Designing a nanobody against Chitinophaga ThiS

The site on the thiamine biosynthesis protein ThiS from Chitinophaga posed a problem of mixed chemistry. Aromatic and aliphatic side chains lay among glutamates, glutamines and exposed backbone, so a binder had to cover a greasy patch while finding partners for the polar groups around it. All structures and effects on binding here were computed, so they are plausible estimates at best and not measurements.

Target sequence: MEIHVNNKLYAVEQGATLATLLQFIQIPSTKGIAIAVNDQVIPKRSWDNVSLSPSDQVTIIRATQGG

Starting nanobody: QVQLVESGGGLVQAGGSLRLSCAASGNISSNYNVGWYRQTPGSQRELVATIQYSKYYDAGNTNYVDSVKGRFTISGDNAKNTVYLQMSSLKPEDTAVYYCNLNTMSAATRKVYSYWGQGTQVTVSS

The predicted pose of the binder on its target:
């Protein structure tokens, strides 16, 4: 299936979660990032349990604030 | 199992060029993501560039960290199961051990399998 990550198209397997997506695409660090799927922020504790669907819009944001 | 072998490292003067190769062997799924990383002593491995291959397109999505944009080019030859990092306008701060990483995802297990090469040294002298 195909999804978008920060406006780039990625091919992943059916049943991919946010956690497996991040590992697959080789994100440099998960520290200080926030992730939204279709404009809904997904808390880090839920990344293992959020399954992606075809054409999902994943937005990865690196927070620069200290807290 | 997938095995990765890096090559092409060496000593080069600042402003010079090198091409690194990452040859992959073994059973590789049709969807995989390859990254080049680098590491200096006492630091964590730093991502440099990634390229994705999939059954949907021949040319993969490429990504670069800001410090190498315009100087490094990641590419691949899917027929040879080989990914390249063309490094140009090299600087002394590019001196590091360069590692190739390949990630694949299994539809059956929903797991990501990650494979690393042994690394190749790049030294850029002033």
């Amino acid at each position: 299936m195909e999804i978008h990550v920060n406006n780039k198209l990625y091919a992943v397997e059916q049943g991919a979660t946010l956690a497996t997506l991040l590992q697959f695409i080789q994100i440099p660090s998960t520290k200080g990032i926030a992730i939204a799927v279709n404009d809904q922020v997904i808390p880090k504790r839920s990344w293992d349990n959020v399954s992606l669907s075809p054409s999902d819009q994943v937005t990865i944001i690196r927070a620069t604030q200290g807290g | 199992q997938v095995q990765l072998v890096e090559s092409g490292g060496g000593l080069v003067q600042a402003g010079g060029s090198l091409r690194l190769s990452c040859a992959a062997s073994g059973n590789i799924s049709s969807n995989y993501n390859v990254g080049w990383y680098r590491q200096t002593p006492g630091s964590q491995r730093e991502l440099v560039a990634t390229i994705q291959y999939s059954k949907y397109y021949d040319a993969g999505n490429t990504n670069y960290v800001d410090s190498v944009k315009g100087r490094f080019t990641i590419s691949g030859d899917n027929a040879k199961n080989t990914v390249y990092l063309q490094m140009s306008s090299l600087k002394p701060e590019d001196t590091a051990v360069y590692y190739c990483n390949l990630n694949t995802m299994s539809a059956a297990t929903r797991k990501v399998y990650s494979y690393w090469g042994q690394g190749t040294q790049v030294t850029v002298s002033s």

Numbering is sequential along each chain. In the starting model, the binder's N33, Q52, N103, M105 and V112 surrounded target F24, on a helix. Binder N33, T50, N101 and N103 met target Q26 in the following loop, while framework residues N61, T62 and N63 hydrogen-bonded to the target strand from K8 to Y10. Each mutant was made from, and compared with, the best design so far, called the incumbent.

1. G35Q in CDR1 with Y56F in CDR2 was predicted to impair binding. Binder G35 had grazed target Q26, and Y56 had rested against target E2 and A11. The mutant could not be placed reliably, so the cost of adding a side chain could not be separated from that of removing a hydroxyl.

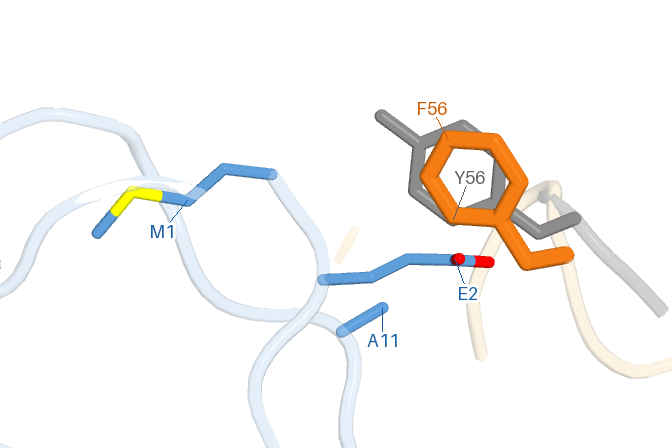
Y56F beside target M1, E2 and A11, with the old side chain in gray, the new one in orange and target residues in blue. Dashes in these pictures mark polar contacts in a single prediction; the description keeps to bonds found in a majority of the models.

2. With S106E and V112W in CDR3, predicted affinity fell. Binder S106 had brushed target E13, while V112 had lain against target T20, Q23 and F24. Repulsion between glutamates or crowding by the indole could have been responsible, but there was no dependable structure to check.

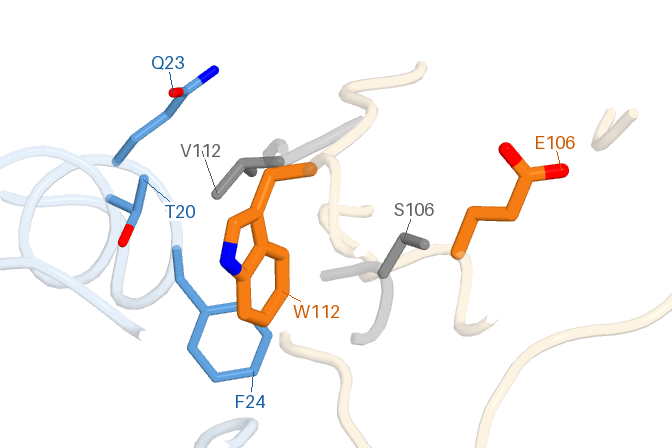
V112W and S106E, overlaid on the incumbent's pose, with target T20, Q23 and F24.

3. T50D, alone in CDR2, was predicted to be damaging. The threonine had sat against target Q26. The mutant's binding mode was uncertain, but a carboxylate there may have lost water without gaining a compensating charge.

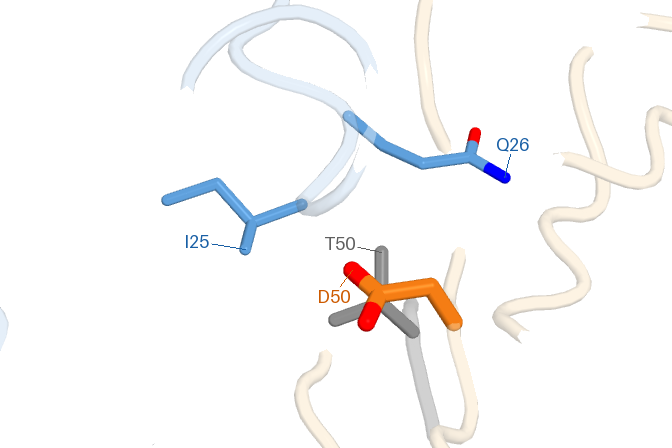
T50D near target I25 and Q26.

4. V34P, Y56N and N103G, one in each CDR, had a negative predicted effect. Binder V34 had hardly reached target Q26, whereas Y56 had covered target E2 and A11, and N103 had bonded to the target's Q23 backbone and touched F24 and Q26. No clear complex emerged, and either lost side-chain contact or a backbone disturbed by proline could have contributed.

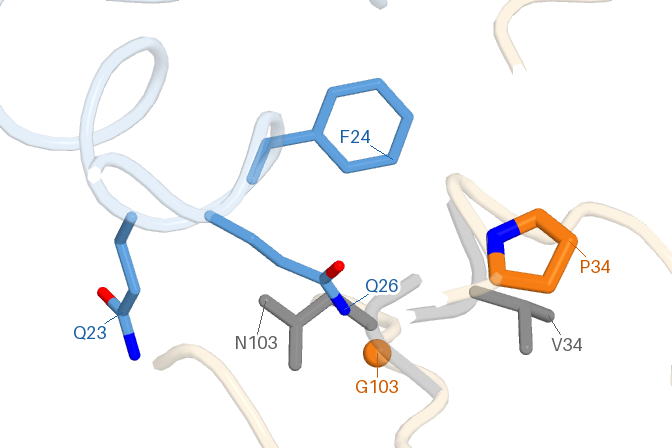
N103G and V34P, superimposed on the incumbent's pose, with target Q23, F24 and Q26.

5. Q52E in CDR2 with M105K and V112H in CDR3 was predicted to impair binding. All three original residues had touched target F24, and M105 had also reached target E13, A16 and T20. The new contacts were unresolved, but charged and polar groups were probably poor neighbours for a phenyl ring.

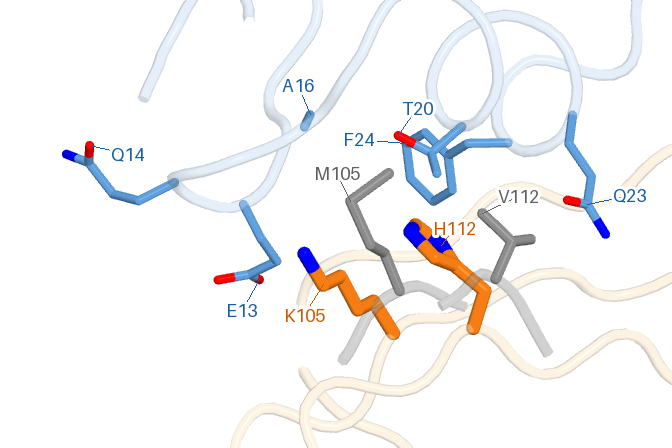
M105K and V112H, overlaid on the incumbent's pose, with target E13, A16, T20, Q23 and F24.

6. Predicted affinity fell with N33W in CDR1 and Q52M in CDR2. Binder N33 had hydrogen-bonded to the target backbone at F24 and I25, and Q52 to that at A11. Both amides were gone and the tryptophan may have been too large, though no trustworthy arrangement showed which mattered.

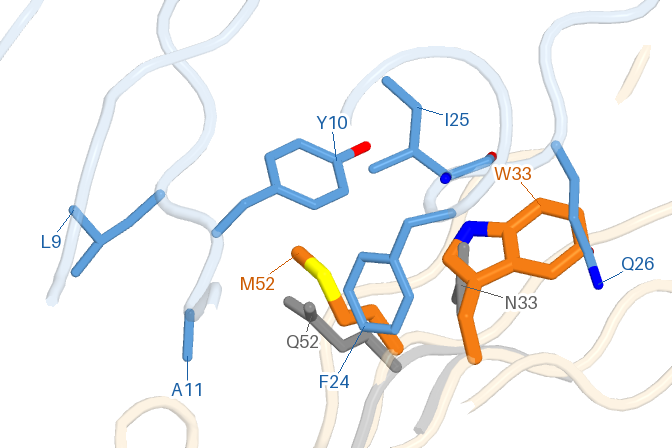
N33W and Q52M, set on the incumbent's pose, with target Y10, A11, F24, I25 and Q26.

7. V34N, S54R and V112L, spread over the three CDRs, were predicted to be damaging. Binder V34 and S54 had only skimmed target Q26 and A11 respectively, while V112 had lain on the target helix. Without a reliable model of the mutant, the contacts did not explain the loss.

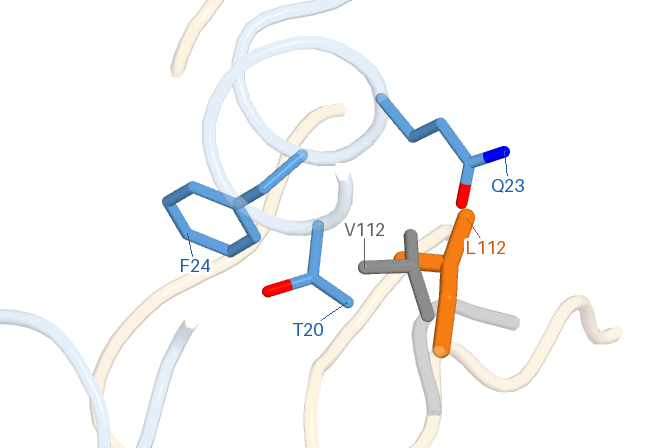
V112L beside target T20, Q23 and F24.

8. For L102P in CDR3, the predicted effect was negative. The leucine had made no consistent target contact, and the mutant found no convincing placement. Proline lacks a backbone NH and restricts the chain, so it may have displaced the binder's neighbouring N101 and N103.

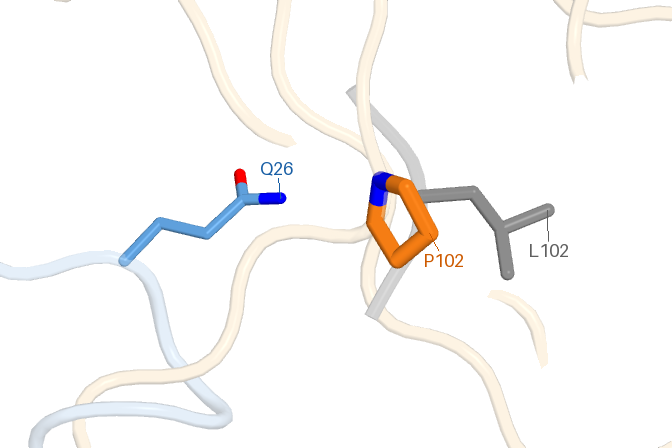
L102P, overlaid on the incumbent's pose, with target Q26.

9. Y57V in CDR2 with S106N and V112A in CDR3 was predicted to impair binding, so the starting design remained the incumbent. Binder Y57 had lightly touched target E2 and L9, as S106 had target E13. Alanine at 112 may have covered the target helix less well than valine, but the mutant's geometry was too uncertain to tell.

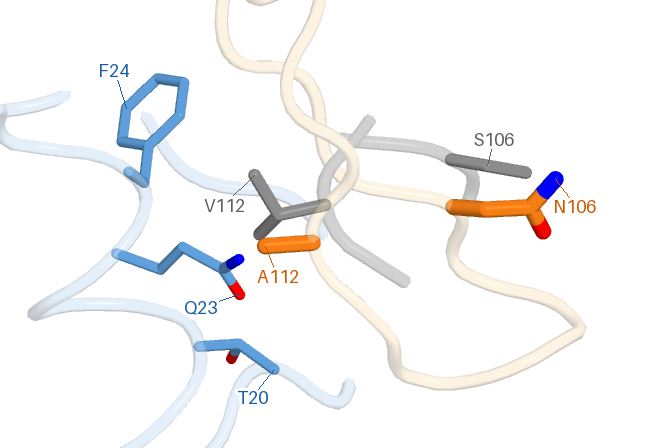
V112A and S106N with target T20, Q23 and F24.

10. N103R in CDR3 was predicted to improve binding, and this mutant became the incumbent. Like the asparagine, the arginine bonded to the target's Q23 backbone and lay against F24 and Q26. Elsewhere, binder N33 traded a hydrogen bond to the target's F24 backbone for one to Q26, binder N101 lost its bond to Q26, and binder Y57 gained one to the target's L9 backbone. The longer, flexible side chain may have reached the same partners more comfortably, although the contacts gave no clear reason for the gain.

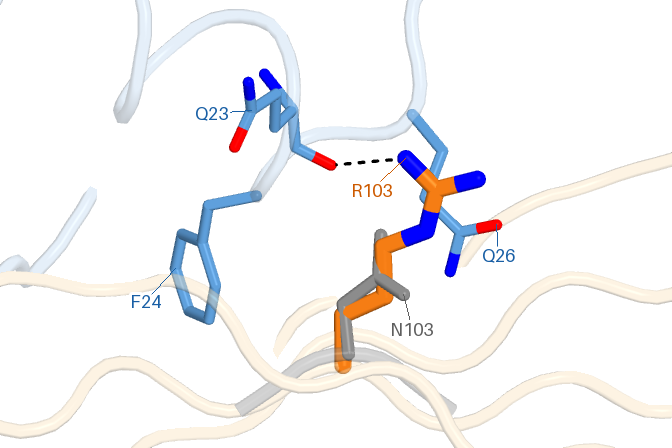
N103R with target Q23, F24 and Q26.

11. With Q52F in CDR2 and R110G in CDR3, predicted affinity rose, and both were kept. Binder F52 gave up the glutamine's bond to the target's A11 backbone and nestled against Y10, A11 and F24. R110 had leaned on target G15, whereas G110 only grazed that area, and binder Y57 moved its hydrogen bond from target L9 to E2. A ring beside two target aromatics was a plausible benefit, but neither substitution was tested alone.

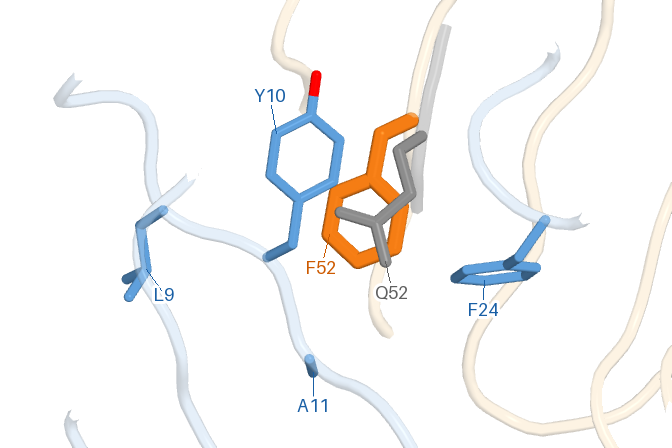
Q52F with target L9, Y10, A11 and F24.

12. V34N in CDR1 with R103Y in CDR3 was predicted to impair binding severely. Binder V34 had been marginal to the interface, but R103 had held the target's Q23 backbone and rested on Q26. No credible complex formed, and the pair alone could not show which substitution was responsible.

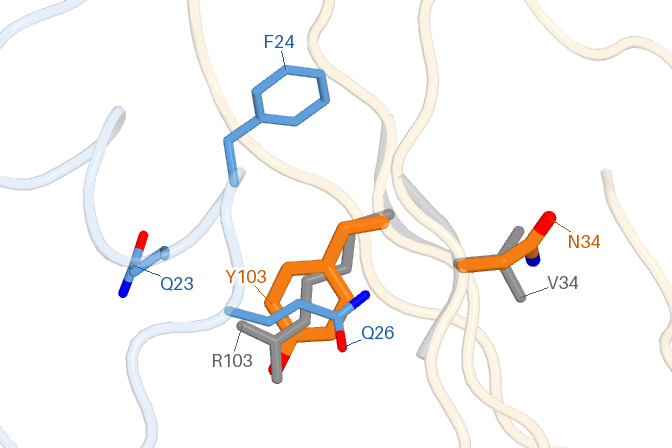
R103Y and V34N with target Q23, F24 and Q26.

13. Y32S and G35D in CDR1, together with R103W, made predicted affinity fall sharply. Binder Y32 and G35 had made only glancing contact with target F24 and Q26 respectively. The new interface was undefined, but a rigid indole replacing the bonded arginine and a carboxylate near target Q26 were both suspects.

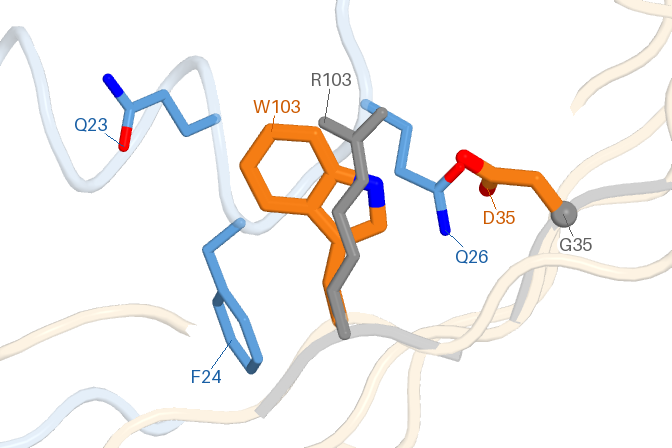
R103W and G35D, superimposed on the incumbent's pose, with target Q23, F24 and Q26.

14. N33V in CDR1 was predicted to be advantageous and was carried forward. The valine kept the contacts with target F24 and I25 and the bond from its own backbone to Q26, while nonpolar contact replaced the asparagine's side-chain bond to Q26. Binder N101 now bonded to that glutamine through its side chain instead of its backbone. A compact hydrophobic residue apparently suited this patch better than an amide.

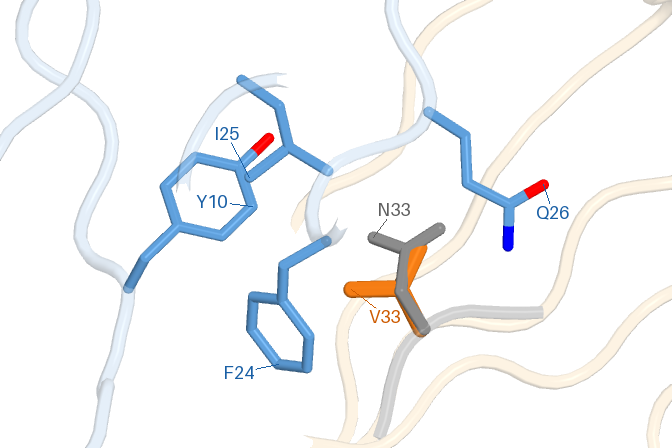
N33V with target Y10, F24, I25 and Q26.

15. Y53S in CDR2 with A107H and A108S in CDR3 had a positive predicted effect, and all three joined the incumbent. Position 53 made no lasting target contact before or after. Binder H107 hydrogen-bonded to target E13, which alanine had merely touched, and the backbones of S108 and G110 bonded to that of target Q14. The binder backbone also gained bonds from G110 to target T20 and from N101 to target Q26. CDR3 seemed better seated, though no single substitution could take the credit.

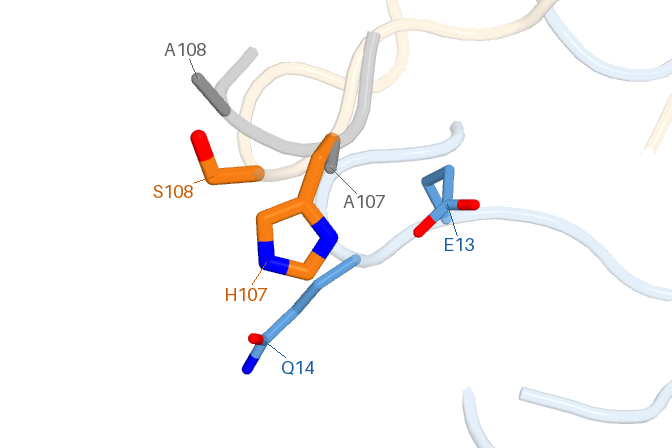
A107H and A108S with target E13 and Q14.

16. R103Y by itself was predicted to be highly damaging. It removed the arginine that had engaged the target's Q23 backbone and Q26, and left no well-defined binding mode. Tyrosine was therefore enough to cause a large loss without V34N, perhaps because a rigid ring could not reach that backbone as asparagine and arginine had.

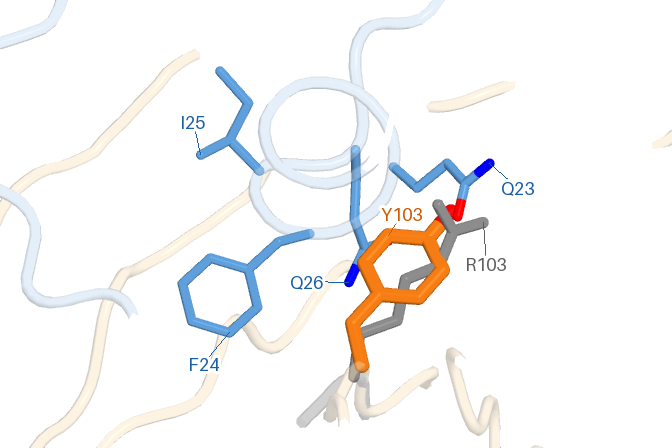
R103Y, overlaid on the incumbent's pose, with target Q23, F24, I25 and Q26.

17. With Y57N in CDR2 and H107T and V112L in CDR3, predicted affinity fell. Binder N57 lost the tyrosine's contacts with target E2, L9 and A11, T107 touched target E13 without bonding to it, and L112 no longer met target T20. Binder G110 also lost its bonds to target Q14 and T20. These losses presumably outweighed a new contact between binder N61 and target Y10.

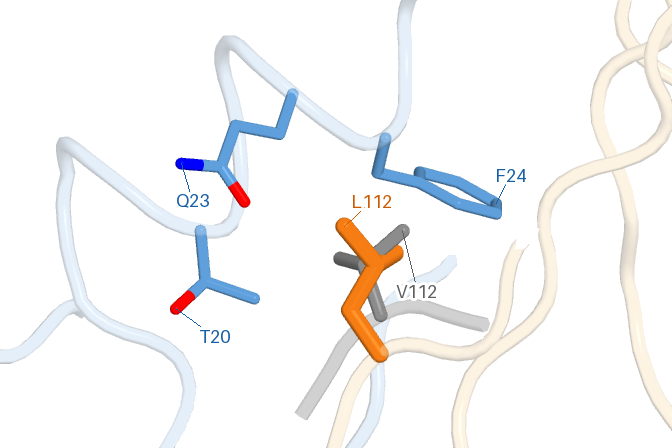
V112L with target T20, Q23 and F24.

The best design carried N33V, Q52F, Y53S, N103R, A107H, A108S and R110G. It was predicted to bind far better than the start, with moderate confidence in the modelled interface.

Final sequence: QVQLVESGGGLVQAGGSLRLSCAASGNISSNYVVGWYRQTPGSQRELVATIFSSKYYDAGNTNYVDSVKGRFTISGDNAKNTVYLQMSSLKPEDTAVYYCNLRTMSHSTGKVYSYWGQGTQVTVSS

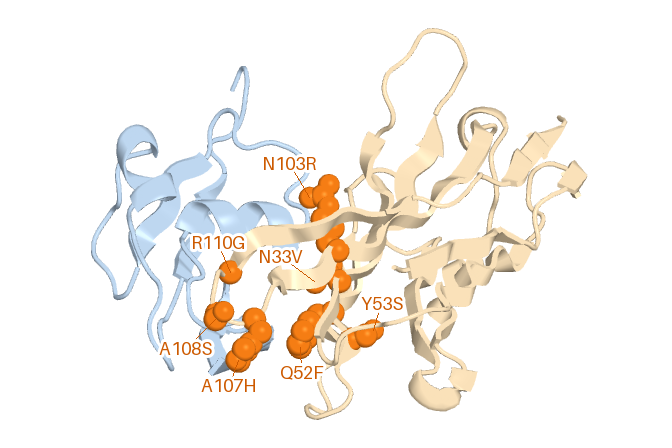
The final complex, with the target in pale blue, the binder in pale orange and side chains that differ from the start as orange spheres.

The predictions favored a binder that covered target F24 and its neighbours with nonpolar side chains: a compact valine at 33, an aromatic ring at 52, methionine at 105 and valine at 112. Among these, only position 33 was tested alone. Around that patch they favored hydrogen bonds, from binder R103 to the target's Q23 backbone, from Y37 and N101 to target Q26, from H107 to target E13, and from the CDR3 backbone at 108 and 110 to target Q14. Binder Y57 and framework residues 61 to 63 held the target's strands.

The clearest things to avoid in the binder were tyrosine at 103, aspartate at 50 and proline at 102, each predicted to be damaging on its own. Tryptophan at 33 or 103 and every replacement of G35, Y56 or V112 also appeared only in mutants with lower predicted affinity, but always alongside other substitutions, so those warnings were less certain.